# Changing an antibody Fv against a DUF3870 protein

An exposed aspartate on a helix, ringed by four antibody side chains, marks this site on a DUF3870 domain-containing protein from an unclassified Phascolarctobacterium. All structures and binding outcomes here are computed rather than measured.

Target: MLDATQRSSVIFSAYAKLPSGITAYEVHKVIGVVVEIDMHTGRILQAECTLATKLASDFIAKMLVGYNMNDGLDELNAMIEKHYQASAKKAVLTAVRMLNDKFISHKNGEGIDYYD

Starting Fv: VH: EVQLQQSGPELVQPGASVKISCKTSGYNFTSFKIHWVKQSHGKSLEWIGGINPKRGRISYKQSFKDKATLTVDKSSSTAYMELNSLTSEDSAVYYCATFLGSYWGQGTLVTVSA VL: DILLTQSPAILSVSPGERVSFSCRASQSVDASLHWFQQRINGSPRLLIEYADLLASGIPSRFSGSGSGTDFTLTINSVESEDIADYYCQQSFGDPYTFGSGTKLEIK

A model of the two together, with the target as the first chain:
Amino acid sequence: MLDATQRSSVIFSAYAKLPSGITAYEVHKVIGVVVEIDMHTGRILQAECTLATKLASDFIAKMLVGYNMNDGLDELNAMIEKHYQASAKKAVLTAVRMLNDKFISHKNGEGIDYYD
Amino acid sequence: EVQLQQSGPELVQPGASVKISCKTSGYNFTSFKIHWVKQSHGKSLEWIGGINPKRGRISYKQSFKDKATLTVDKSSSTAYMELNSLTSEDSAVYYCATFLGSYWGQGTLVTVSA
Amino acid sequence: DILLTQSPAILSVSPGERVSFSCRASQSVDASLHWFQQRINGSPRLLIEYADLLASGIPSRFSGSGSGTDFTLTINSVESEDIADYYCQQSFGDPYTFGSGTKLEIK
């Protein structure tokens, strides 16, 4: 029985509203960021985003995959700010902060704040 | 201007220890991990480990867990690596680096004489 | 550990030629593959991060491509200052690893 190895990871999701004034054709779009985290190591194993294009979504996801959430957000935020010069940047950073809050809460046994 | 200034070359005897410093300037020291990399003469680069100055979390390559000790001094914005029980296989240039290696120290040559 | 295999070990080209460096990973590293240049007596210098993102201050003649296991660094028109060793590095898995390097010589 290998339940421990199959249950070591957790999926977290966060959704942030795009601010008004981003590209005209994407007004009012909500973005989502979804990550699977190995709770033993804190490493993001997989990531997906619901940005308007596959290019943008894959671009953000590649910076998330492999990142260790136990290191906090300073370095991750710096990578996003360096490489993602698009109007959705603030929404992506907000979603990542919300993911970190959920990760911390789950790690501390406080997941009630974000689950149904 | 971001700078990583490493301590000078070391000539040491087998069995001794050495502590290499990496003094940083030009950015917020606690915001980014410090990585250490070994380069033996004529060989490729080998990641030793990294330290998160804010959180204190340390990652080591398994082969260096008993060889290297990473520390930081936040008040002087300086990272350190101590290498113990030195042998000739430890003779190399050692680098510190940040931002996935975007900023690198000048390297510290460690020579372990027979 | 994720093995990065660089080939060939030595590239010898004339100035102005296009050159490509190969890096193959022993397992998928997604896009977490970075390229460094190291001139003689110098520290490594980041060229490309996340497979295809040109680092700050790097000339546009450098470009990167690939995902998963196969990655390429390209210099569109080689210049004499490009004489160096070139390394790939992955940050997908623990530990981080570097390739064995490819030496660029210019005739």

Numbering is sequential along each chain. Antibody residues are labelled VH or VL, and unlabelled residues belong to the target.

That aspartate is D71, and VH also meets nearby D74 and E75. VL covers hydrophobic F59, M63, V65 and M79, along with R43, K62, K82 and H83. Each variant is built from and compared with the reference, the best design so far.

## VL L53H

Q: Should the VL L53H variant be considered a predicted downgrade?

A: Yes, a large one. In CDR-L2, VL L53 rests against F59, K62 and H83. With histidine, the complex cannot be modelled reliably, so the new contacts are unknown. A polar ring may suit this partly hydrophobic spot poorly.

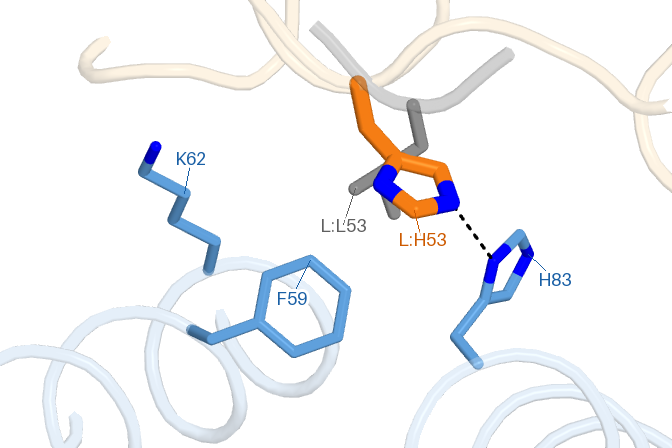
VL L53H beside F59, K62 and H83, with the old side chain gray, the new one orange and target residues blue. Each close-up shows one of several predicted models, with close polar atoms joined by dashes; the description keeps to bonds found in a majority of the models.

## VH R55N

Q: Would VH R55N make a stronger or a weaker candidate?

A: Stronger, the prediction suggests. The CDR-H2 arginine lies against D71 without forming a salt bridge. Asparagine instead hydrogen-bonds to the N70 backbone, while VH R57 loses contact with N68. A short, well-placed amide seems more useful here than an unpaired charge. VH R55N joins the reference.

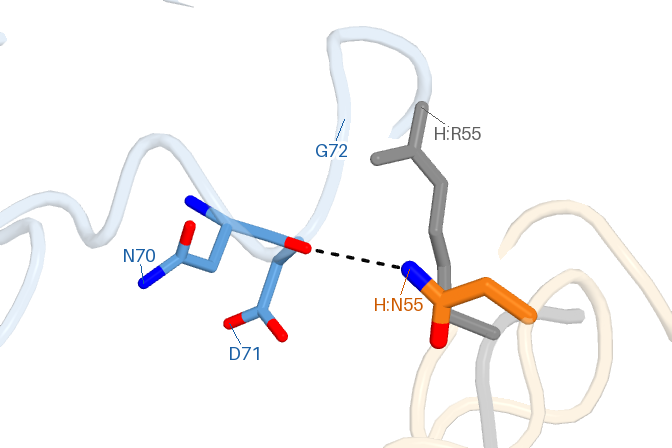
VH R55N with N70, D71 and G72.

## VL Y50R/G93L

Q: Is VL Y50R/G93L expected to hold the target more tightly?

A: No, its predicted grip loosens greatly. VL Y50 lies across K62, M63 and M79 and makes a backbone hydrogen bond with K62. Arginine still touches both methionines and bonds to the K62 and V65 backbones, but VL S32 and VL F92 lose V65, and VL L53 loses K62. In CDR-L3, VL position 93 only grazes R43 either way. Positive charge beside K62 may be costly, though either change could be responsible.

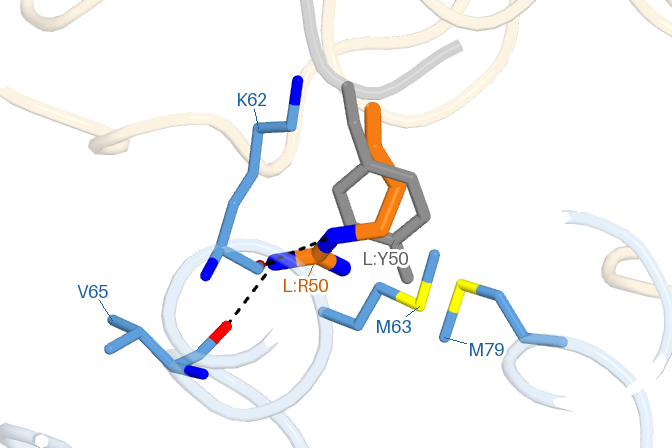
VL Y50R with K62, M63, V65 and M79.

## VH K33N with VL L53E/S91P

Q: Is VH K33N with VL L53E/S91P a predicted step down?

A: Yes, a steep one, with no trustworthy complex to inspect. The changes remove a CDR-H1 salt bridge to D71, put an acid beside F59 and constrain CDR-L3 where it brushes R43 and G66. The glutamate echoes the earlier polar replacement of VL L53, but this variant cannot apportion blame.

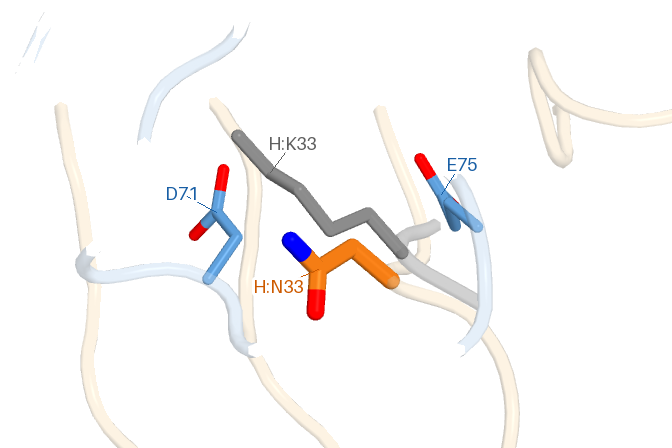
VH K33N, laid onto the earlier design's pose, with D71 and E75.

## VL D30V/Y50F

Q: Does VL D30V/Y50F look like a stronger or a weaker binder?

A: Stronger, as modelled. Valine in CDR-L1 touches V65, as aspartate did. Phenylalanine keeps tyrosine's contacts with K62, M63 and M79, including the backbone hydrogen bond. With the partners unchanged, the gain may come from shedding polar groups beside a hydrophobic surface. Neither change can claim it alone, and both are carried forward.

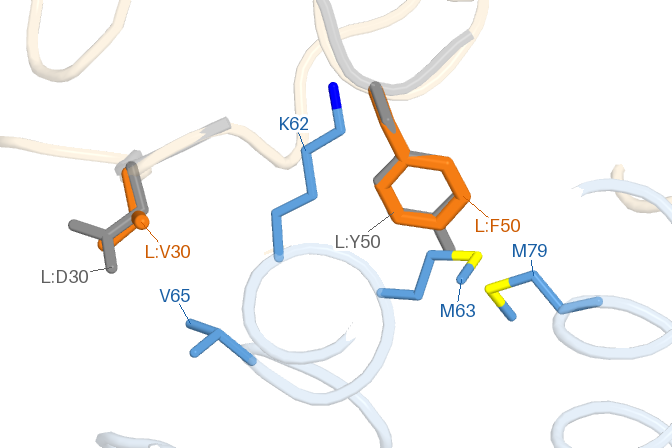
VL Y50F and VL D30V with K62, M63, V65 and M79.

## VH S31R with VL L53F/S91V

Q: Does VH S31R with VL L53F/S91V tighten the predicted hold?

A: Seemingly not; it loosens. The CDR-H1 arginine trades serine's hydrogen bond to D74 for a salt bridge with E81. VL F53 keeps leucine's three partners, while VL V91 loses a backbone hydrogen bond with R43. VL F92 gains G66, but VL E49 no longer nestles against H83, and VL F50 loses its bond to K62. The lost hydrogen bonds may outweigh the new salt bridge.

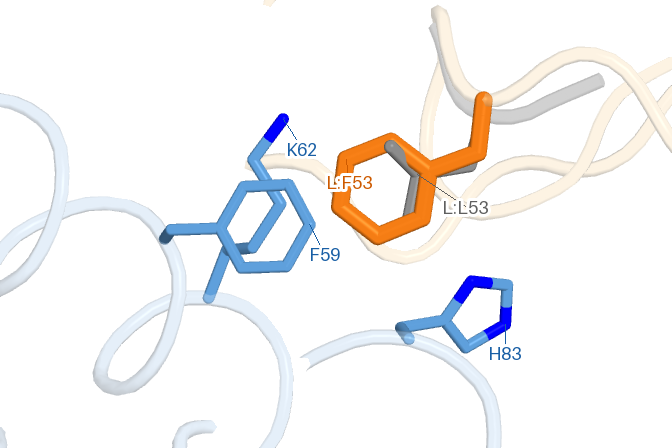
VL L53F with F59, K62 and H83.

## VH S31K/R57N

Q: Should VH S31K/R57N count as a computed downgrade?

A: Yes. Lysine merely skims D74, E75 and A78, giving up serine's hydrogen bond. Asparagine in CDR-H2 loses arginine's salt bridge to D71 and hardly reaches N70. The bonds from VH N55 to N70 and VL F50 to K62 also go. Either change could account for the decline.

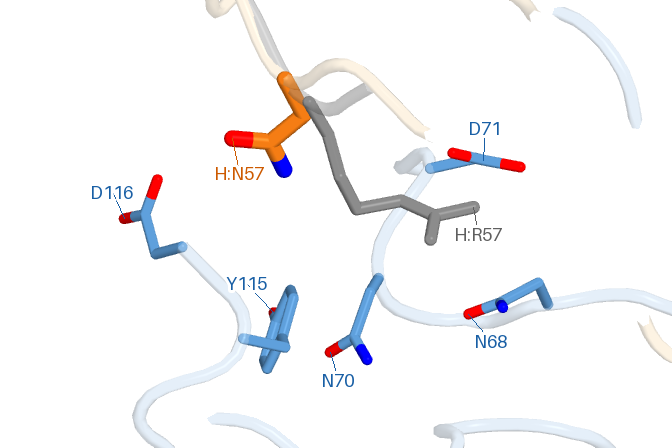
VH R57N with N68, N70, D71, Y115 and D116.

## VL F50H

Q: Would VL F50H be a stronger or a weaker candidate?

A: Neither; it is predicted to be about equivalent. Histidine still touches K62 but loses the backbone hydrogen bond and both methionines. The contacts do not explain why this costs so little. The reference keeps phenylalanine.

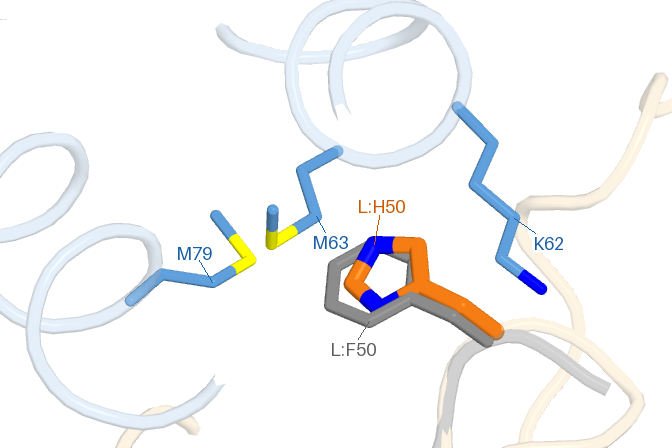
VL F50H with K62, M63 and M79.

## VH R57T

Q: Is VH R57T modelled as gripping more tightly?

A: No, its grip weakens. Arginine lies along N70 and pairs with D71, whereas threonine makes no lasting contact. VH N55 again loses its bond to N70. This single change suggests that the long, basic side chain both reaches the target and steadies its neighbor.

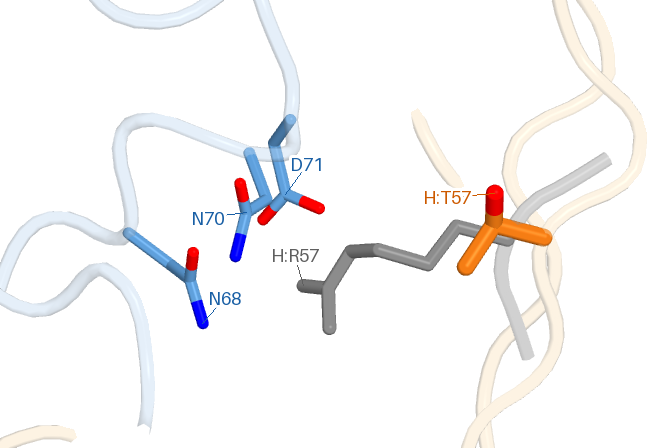
VH R57T with N68, N70 and D71.

## VH K33Y

Q: Is VH K33Y a predicted downgrade from the reference?

A: Yes, a large one. Lysine lies against D71 and E75 and forms a salt bridge with D71. Tyrosine substitutes a hydrogen bond, still touches D71 and keeps the backbone bond with E75. So much survives that the contacts hardly explain the drop. A bulky ring may fit badly between these acids.

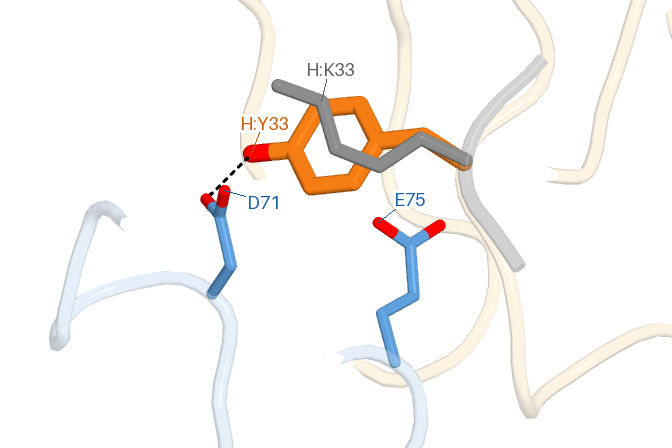
VH K33Y with D71 and E75.

## VL L53I/S91D

Q: Does VL L53I/S91D come out stronger or weaker?

A: Neither; predicted binding is similar. Isoleucine keeps F59 and K62 but not H83, and aspartate keeps the backbone bond with R43 without adding a salt bridge. VL F92 gains G66, while VL E49 loses its close fit against H83 and VL F50 its bond to K62. The pair seems tolerated but is not adopted.

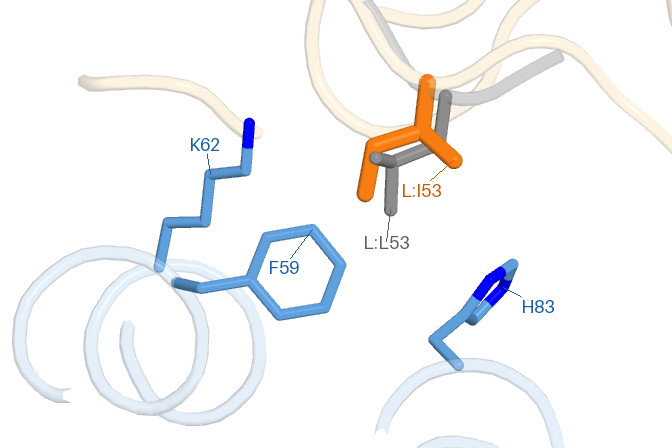
VL L53I with F59, K62 and H83.

## VH K33N

Q: Does VH K33N alone give a tighter predicted hold?

A: Seemingly not; its grip stays similar. Asparagine replaces the D71 salt bridge with a hydrogen bond and keeps the backbone bond with E75. VH N52 gains another bond to D71, while VH S31 loses D74. The charge thus appears dispensable, pointing to bulk as tyrosine's problem and to the VL changes in the earlier VH K33N combination. The reference keeps lysine.

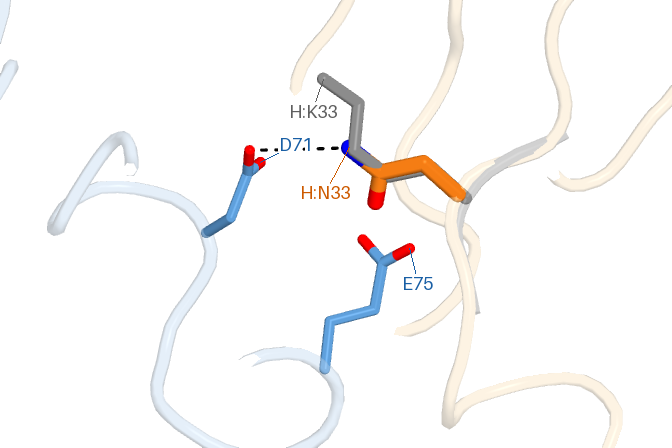
VH K33N with D71 and E75.

## VH N52Y

Q: Should VH N52Y be read as a predicted downgrade?

A: Yes. The CDR-H2 asparagine hydrogen-bonds to the D71 backbone, whereas tyrosine only leans on D71. VH K33 loses its close fit against E75, and VH N55 its bond to N70. The ring may crowd this polar cluster.

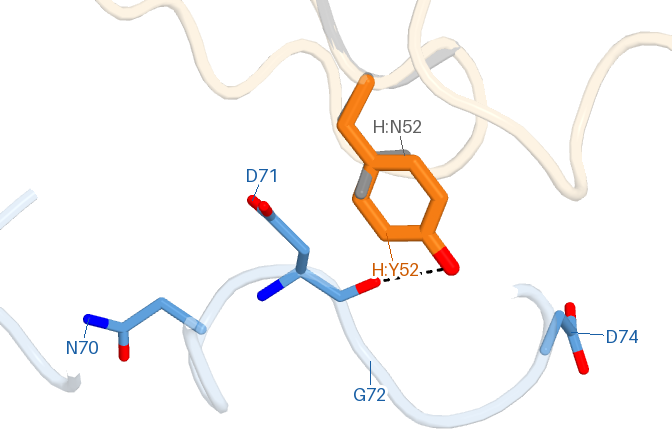
VH N52Y with N70, D71, G72 and D74.

## VH F99L with VL L53I/F92L

Q: Would VH F99L with VL L53I/F92L be a stronger or a weaker candidate?

A: Stronger, by prediction. In CDR-H3, VH position 99 has no persistent target contact before or after. VL I53 keeps F59, K62 and H83, and VL L92 exchanges contact with V65 for a backbone hydrogen bond with R43. VL E49 fits less closely against H83. Smaller side chains may let the loops settle better, but no change is isolated. All three enter the reference.

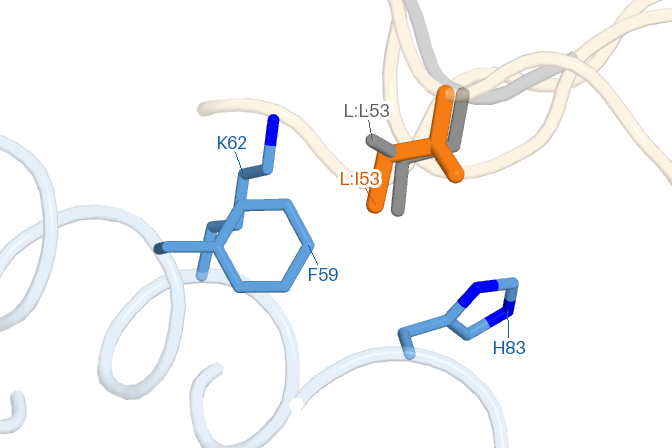
VL L53I with F59, K62 and H83.

## VH N52Y on the updated reference

Q: Is VH N52Y now expected to hold more tightly?

A: No, the predicted grip loosens again. This time tyrosine keeps the bond to the D71 backbone, lies against D71 and adds a hydrogen bond to D74. These contacts do not explain the decline, but both attempts favor the smaller asparagine.

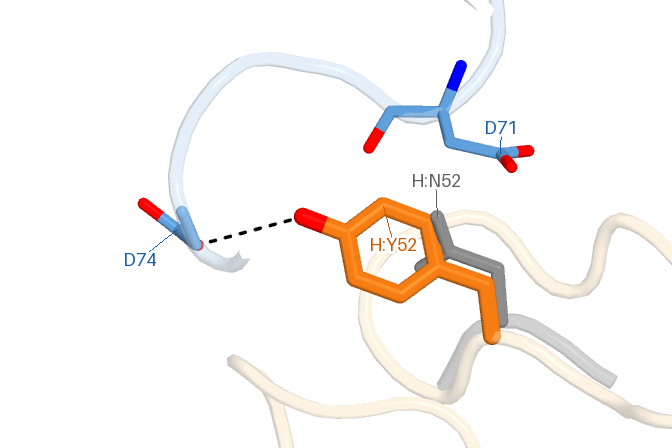
VH N52Y with D71 and D74.

## The resulting design

The best design carries VH R55N/F99L and VL D30V/Y50F/L53I/F92L. It is predicted to bind far better than the start, with a confidently modelled interface.

Final Fv: VH: EVQLQQSGPELVQPGASVKISCKTSGYNFTSFKIHWVKQSHGKSLEWIGGINPKNGRISYKQSFKDKATLTVDKSSSTAYMELNSLTSEDSAVYYCATLLGSYWGQGTLVTVSA VL: DILLTQSPAILSVSPGERVSFSCRASQSVVASLHWFQQRINGSPRLLIEFADILASGIPSRFSGSGSGTDFTLTINSVESEDIADYYCQQSLGDPYTFGSGTKLEIK

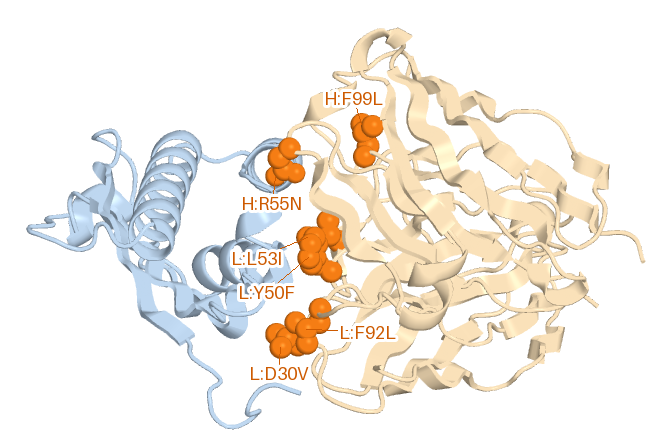
The whole final complex, with the target pale blue, the binder pale orange and changed side chains as orange spheres.

## What this target wants

Around D71, the predictions favor a polar network: a long, basic VH R57, asparagines at VH 52 and 55, and lysine or asparagine at VH 33. VH S31 and VH K54 engage D74, while VH F32 and VH L100 cover E75, A78 and M79.

Across F59, M63 and V65, they favor nonpolar side chains: leucine or isoleucine at VL 53, and VL V30 together with VL F50, though histidine is tolerated at VL 50. At the edges, VL E49, VL D52 and VL D94 pair with K82, K62 and R43 respectively, and the CDR-L3 backbone bonds with R43.

They disfavor tyrosine at VH 33 or 52, a short side chain at VH 57 and histidine at VL 53. Glutamate or phenylalanine at VL 53, arginine at VL 50 and long basic residues at VH 31 are suspect too, though tested only alongside other changes.